Biochemist: The target is an ArsR family DNA-binding transcriptional regulator from Cryobacterium, possibly just one domain of it: MHADAHGAVTYDIVYLLPAVDVVAELANPVRMKIILALRETEMSANHLADIVDGSPRIVARQLARPSAAGIVAERNHGLRVFYCLANEHVADLAINGVLQAQHAVPTEPDTRPSP

The starting binder is a nanobody: EVQLQASGGGLVQAGGSLRLSCAASGRIVGLFAMAWFRQAPGKEREFVTAISWLIGYTSYTDSVKGRFTISRDNAKNTVYLEMNSLKPEDTAVYYCATSDRPITTRSVSPGDYTYWGQGTQVTVSS

How does it sit?

Structural biologist: Every structure and outcome here is computed, and none rests on a binding measurement. Numbering runs sequentially along each chain, without an antibody scheme. CDR1 lies against the target's helix from I95 to H103. In CDR2, I55 meets the target's K33, L36, A37 and I51, and Y57 its E40 and M43. CDR3 hydrogen-bonds to the target's R39 and E40.

Biochemist: The first step replaces L with P at position 31, S with N at 52 and T with K at 104. What happens?

Structural biologist: The combination is predicted to be advantageous and is carried forward. In CDR2, N52 hydrogen-bonds to the target's E40, which serine only brushed. In CDR3, K104 keeps threonine's contact with the target's R39 and adds a salt bridge to E88. In CDR1, P31 grazes the target's V98 and L99 instead of Q102, and V29 leaves H103. The polar links may explain the gain, but none is isolated.

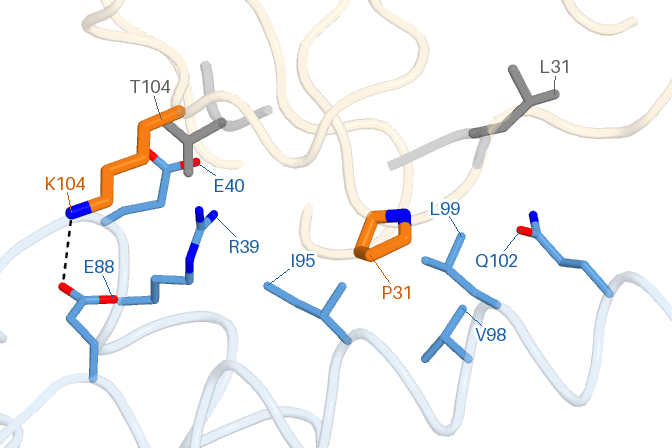
T to K at position 104 and L to P at 31 near target R39, E88, V98 and L99, with old side chains gray, new ones orange and target residues blue. In every panel, a dashed line is a polar contact in that particular model; the discussion ignores those that don't recur across predictions.

Biochemist: What about L to I at position 54, P to V at 102 and R to N at 106?

Structural biologist: Against the best design so far, this is predicted to be damaging. Position 54 stays marginal, but V102 loses proline's backbone hydrogen bond to the target's R39, and N106 loses arginine's bond to the target's E40 backbone.

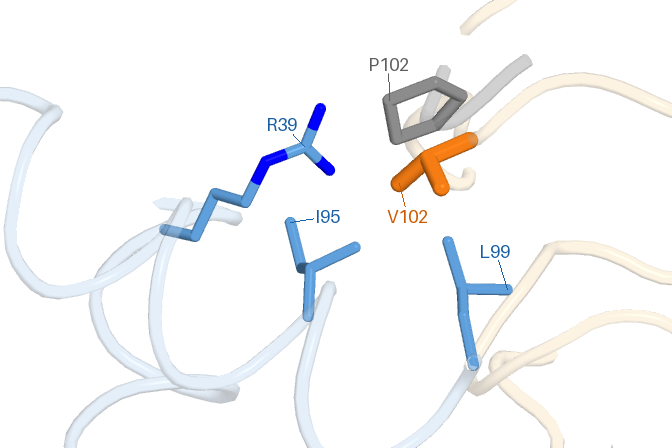
P to V at position 102, with target R39, I95 and L99.

Biochemist: And G to D at position 30 with P to V at 102?

Structural biologist: The prediction is severely damaging. D30, like glycine, only skims the target's Q102. V102 touches the target's I95 and L99 but again lacks the R39 bond. Proline's rigid ring may hold the loop in shape for that bond.

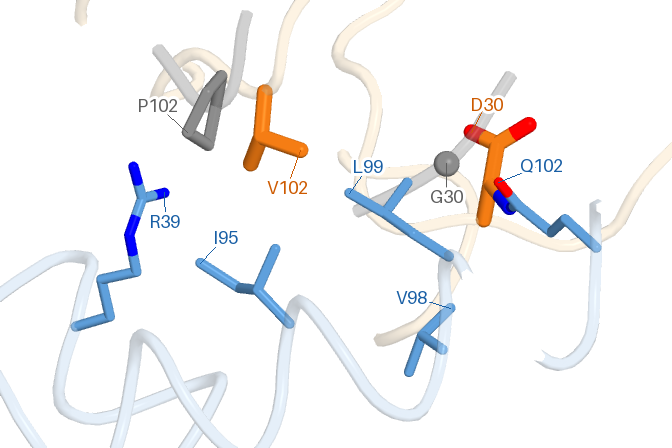
P to V at position 102 and G to D at 30, with target R39, I95 and Q102.

Biochemist: I to W at position 28 and Y to F at 57?

Structural biologist: These are predicted to be tolerated, with no gain, and are not kept. W28 loses isoleucine's backbone bond to the target's Q102. F57 retains tyrosine's contacts with the target's E40, T41, M43 and H47, suggesting the hydroxyl is dispensable.

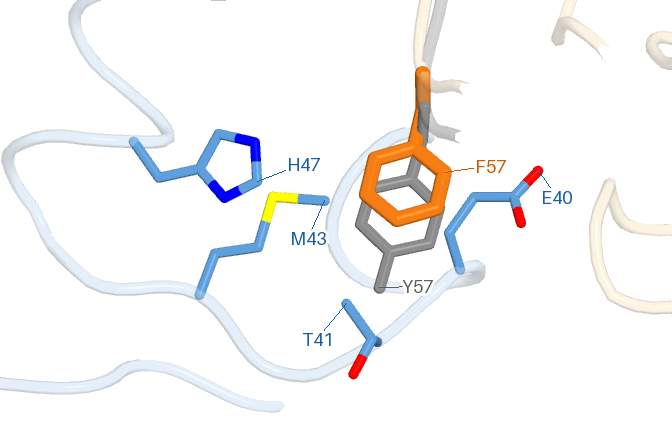
Y to F at position 57, with target E40, T41, M43 and H47.

Biochemist: V to I at position 29 alone?

Structural biologist: It is predicted to be neutral, so valine stays. Either side chain merely brushes the target's Q102. The binder's K104 gains a bond to the target's R39 backbone, without evident benefit.

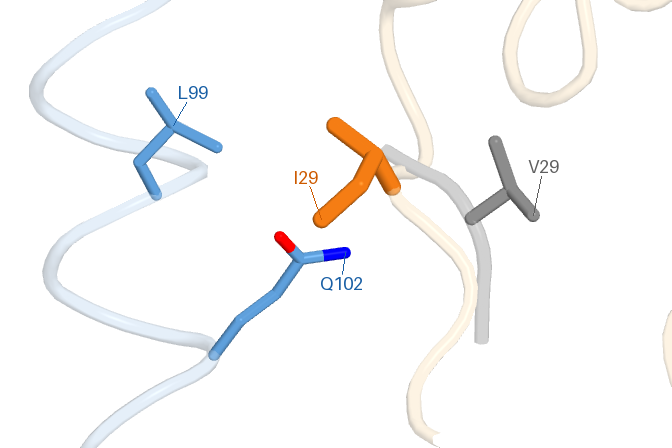
V to I at position 29, with target L99 and Q102.

Biochemist: How does Y to R at position 57 fare with P to V at 102?

Structural biologist: That pair is predicted to be highly damaging. No reliable binding arrangement emerges, so new contacts cannot be read. It removes both the ring lying over the target's M43 and H47 and the proline bonded to R39.

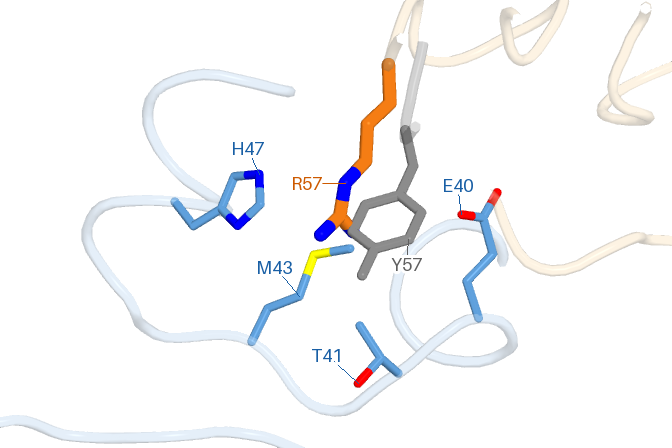
Y to R at position 57, with target E40, T41, M43 and H47.

Biochemist: G to L at position 30?

Structural biologist: This replacement is predicted to be advantageous and joins the best design so far. Glycine hardly reached the target's Q102, whereas leucine rests against it and makes a backbone hydrogen bond. A side chain probably adds contact while steadying CDR1. Elsewhere, the binder's K104 bonds to the target's R39 backbone, and its P102 leaves I95.

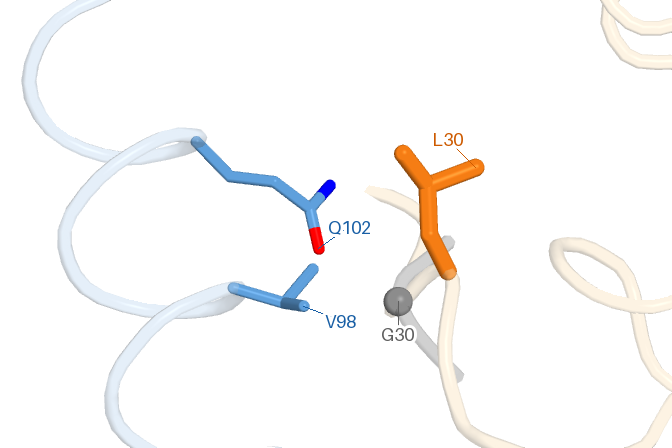
G to L at position 30, with target V98 and Q102.

Biochemist: L to F at position 54 and T to H at 105?

Structural biologist: Together they are predicted to be very damaging, leaving the binder's placement uncertain. L54 was peripheral, but T105 held the target's E40 through both backbone and side chain. Histidine may fit there poorly, though the added bulk at 54 could also matter.

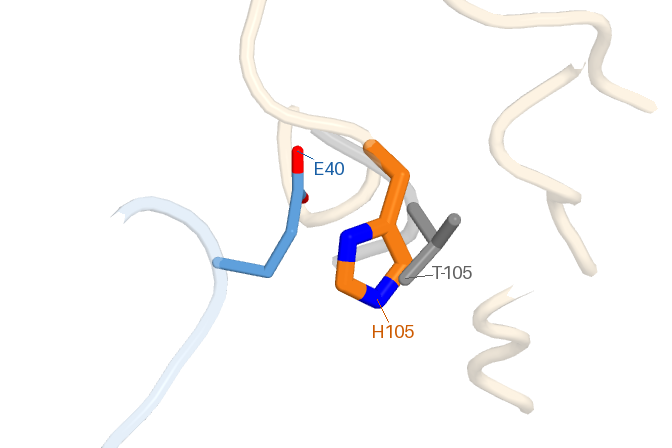
T to H at position 105, with target E40.

Biochemist: I to F at position 28, V to L at 29 and T to I at 105?

Structural biologist: This step is predicted to be damaging. L29 gains contact with the target's Q102, but F28 and the neighbouring R27 lose their bonds to it. I105 keeps only the backbone bond to the target's E40, having no hydroxyl to offer the carboxylate.

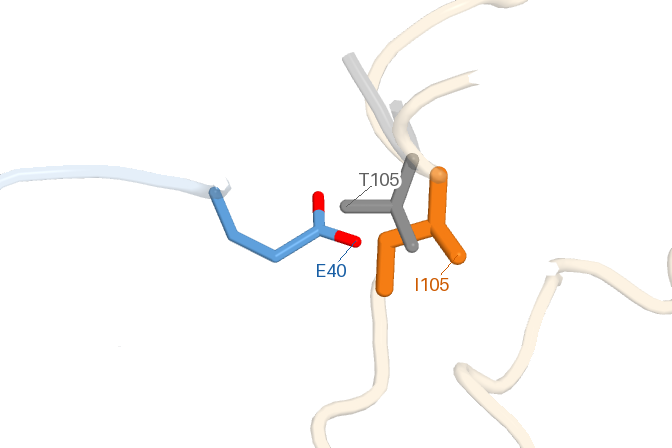
T to I at position 105, with target E40.

Biochemist: P to W at position 31 and I to F at 55?

Structural biologist: A strongly damaging effect is predicted, with no dependable complex. P31 had settled against the target's I95, V98 and L99, and I55 against K33, L36 and A37. Large rings may overcrowd either patch.

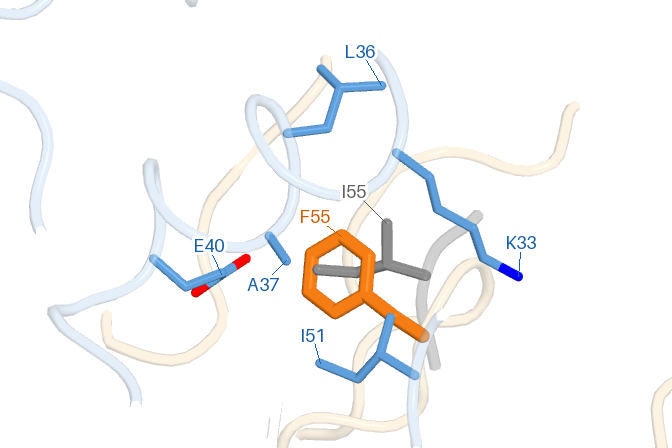
I to F at position 55, with target K33, L36 and A37.

Biochemist: V to R at position 29 and R to N at 106?

Structural biologist: The pair is predicted to be advantageous, and both are kept. R29 lies against the target's L99, which valine scarcely reached, perhaps using its long hydrocarbon stem. N106 gives up arginine's bond to the target's E40 backbone, so that bond seems expendable. Neither replacement can take sole credit.

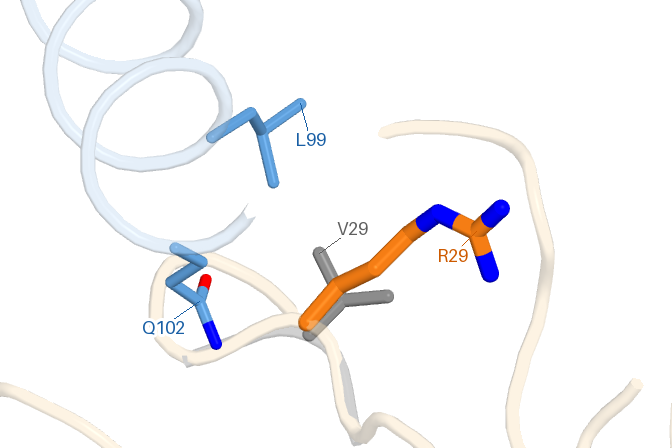
V to R at position 29, with target L99 and Q102.

Biochemist: R to G at position 27, L to T at 30 and N back to R at 106?

Structural biologist: These are predicted to be damaging. Glycine forfeits R27's hydrogen bonds to the target's Q102 and V105 backbone, and most of its contact with T107. T30 loses leucine's hold on Q102, while position 106 still only grazes the target's E40. A loosened CDR1 is the likely cause.

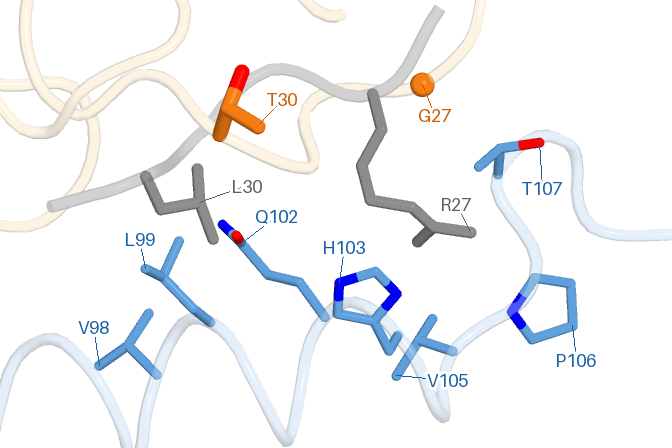
R to G at position 27 and L to T at 30, with target Q102, V105 and T107.

Biochemist: I to L at position 28, L to Y at 30 and T to F at 105?

Structural biologist: The trio is predicted to be severely damaging, and the binder finds no convincing position. The original residues bonded to the target's Q102 and E40, so both anchors are disturbed at once and blame cannot be assigned.

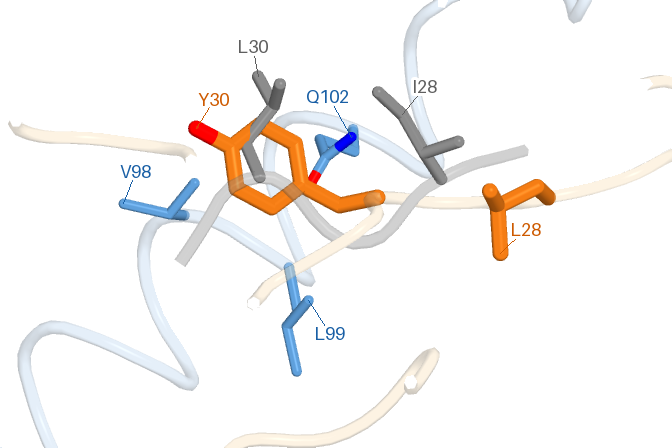
L to Y at position 30 and I to L at 28, overlaid on the earlier pose, with target V98, L99 and Q102.

Biochemist: R to L at position 29 and L to V at 30?

Structural biologist: They are predicted to be tolerated, but are not adopted. L29 still meets the target's L99, and V30 keeps the contact and backbone bond with Q102. Arginine's charge therefore seems unnecessary at 29.

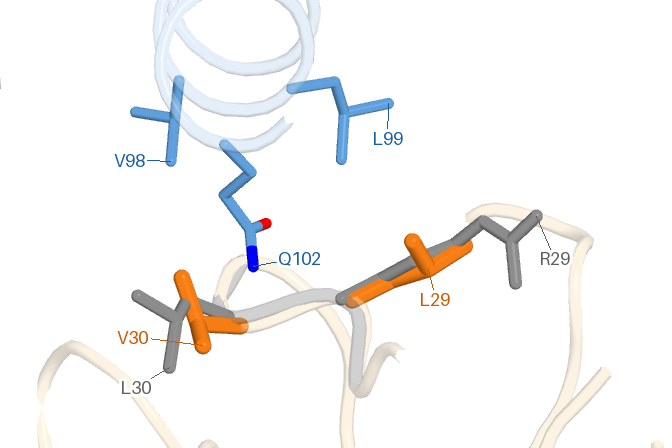
L to V at position 30 and R to L at 29, with target V98, L99 and Q102.

Biochemist: Y to R at position 57 by itself?

Structural biologist: Alone, it is predicted to be damaging. Arginine forms a salt bridge with the target's E40 and still touches T41, but abandons M43 and H47. Charge pairing apparently cannot make up for the ring's broad contact.

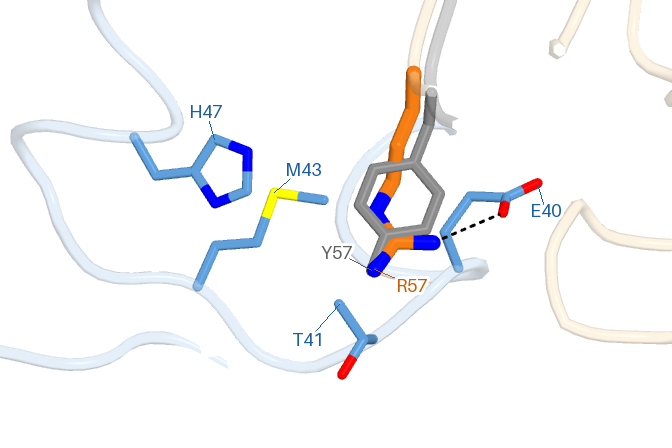
Y to R at position 57, with target E40, T41, M43 and H47.

Biochemist: P to L at position 31, Y to T at 57 and P to Y at 102?

Structural biologist: This is predicted to be heavily damaging. L31 trades the target's L99 for L36, and T57 reaches only E40. Y102 touches the target's R39 and I95 and bonds to E40, but loses the backbone bond to R39. The binder's R27, I28 and R29 also shed contacts, suggesting CDR1 shifts.

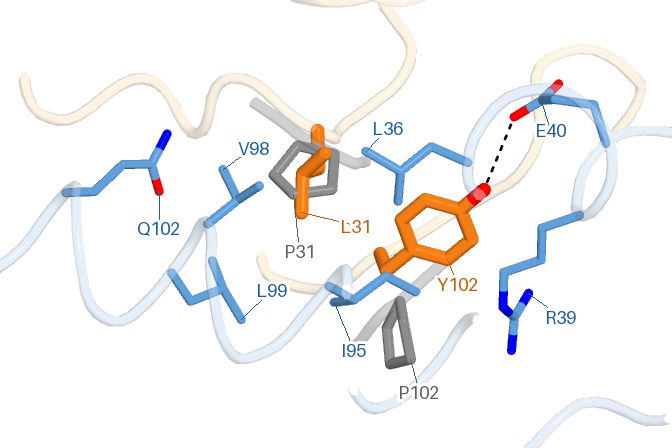
P to L at position 31 and P to Y at 102, with target L36, R39, E40 and I95.

Biochemist: K to E at position 104?

Structural biologist: The charge reversal is predicted to be profoundly damaging, with no trustworthy docking. Lysine lay along the target's R39 and E40 and paired with E88. Glutamate would probably be repelled by both acids.

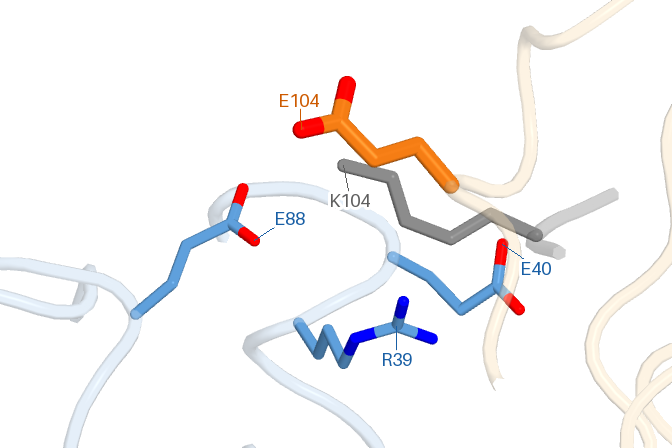
K to E at position 104, overlaid on the earlier pose, with target R39, E40 and E88.

Biochemist: Which design is best overall?

Structural biologist: The one carrying R29, L30, P31, N52, K104 and N106, predicted to be far better than the start, with a confidently modelled interface: EVQLQASGGGLVQAGGSLRLSCAASGRIRLPFAMAWFRQAPGKEREFVTAINWLIGYTSYTDSVKGRFTISRDNAKNTVYLEMNSLKPEDTAVYYCATSDRPIKTNSVSPGDYTYWGQGTQVTVSS

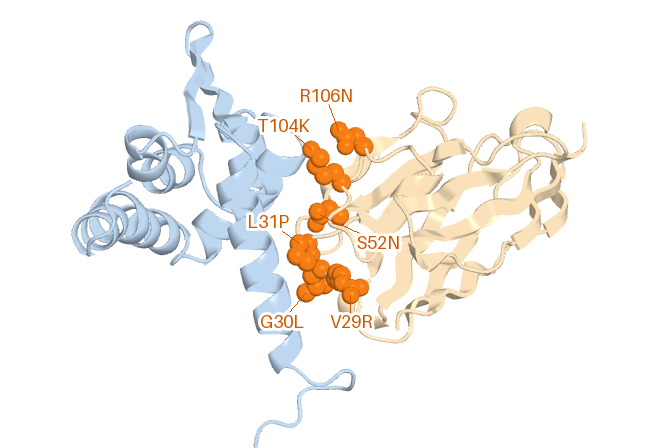
The final complex, with the target pale blue, the binder pale orange and side chains that differ from the start as orange spheres.

Biochemist: So what does this target want from a binder?

Structural biologist: Around the target's R39, E40 and E88, the predictions favor a positive side chain at binder position 104, hydrogen-bonding N52 and T105, and proline at 102. They favor an aromatic ring at 57 over the target's M43 and H47, and aliphatic I55 against L36 and A37. Along the target's I95 to T107 stretch, they favor R27 for backbone bonding, arginine or leucine at 29, leucine or valine at 30 and compact P31.

They argue most directly against glutamate at 104, arginine at 57 and glycine at 30. Replacing the binder's P102 or T105, or putting large rings at 30, 31, 54 or 55, also looks unfavorable, though those changes only appear in combinations.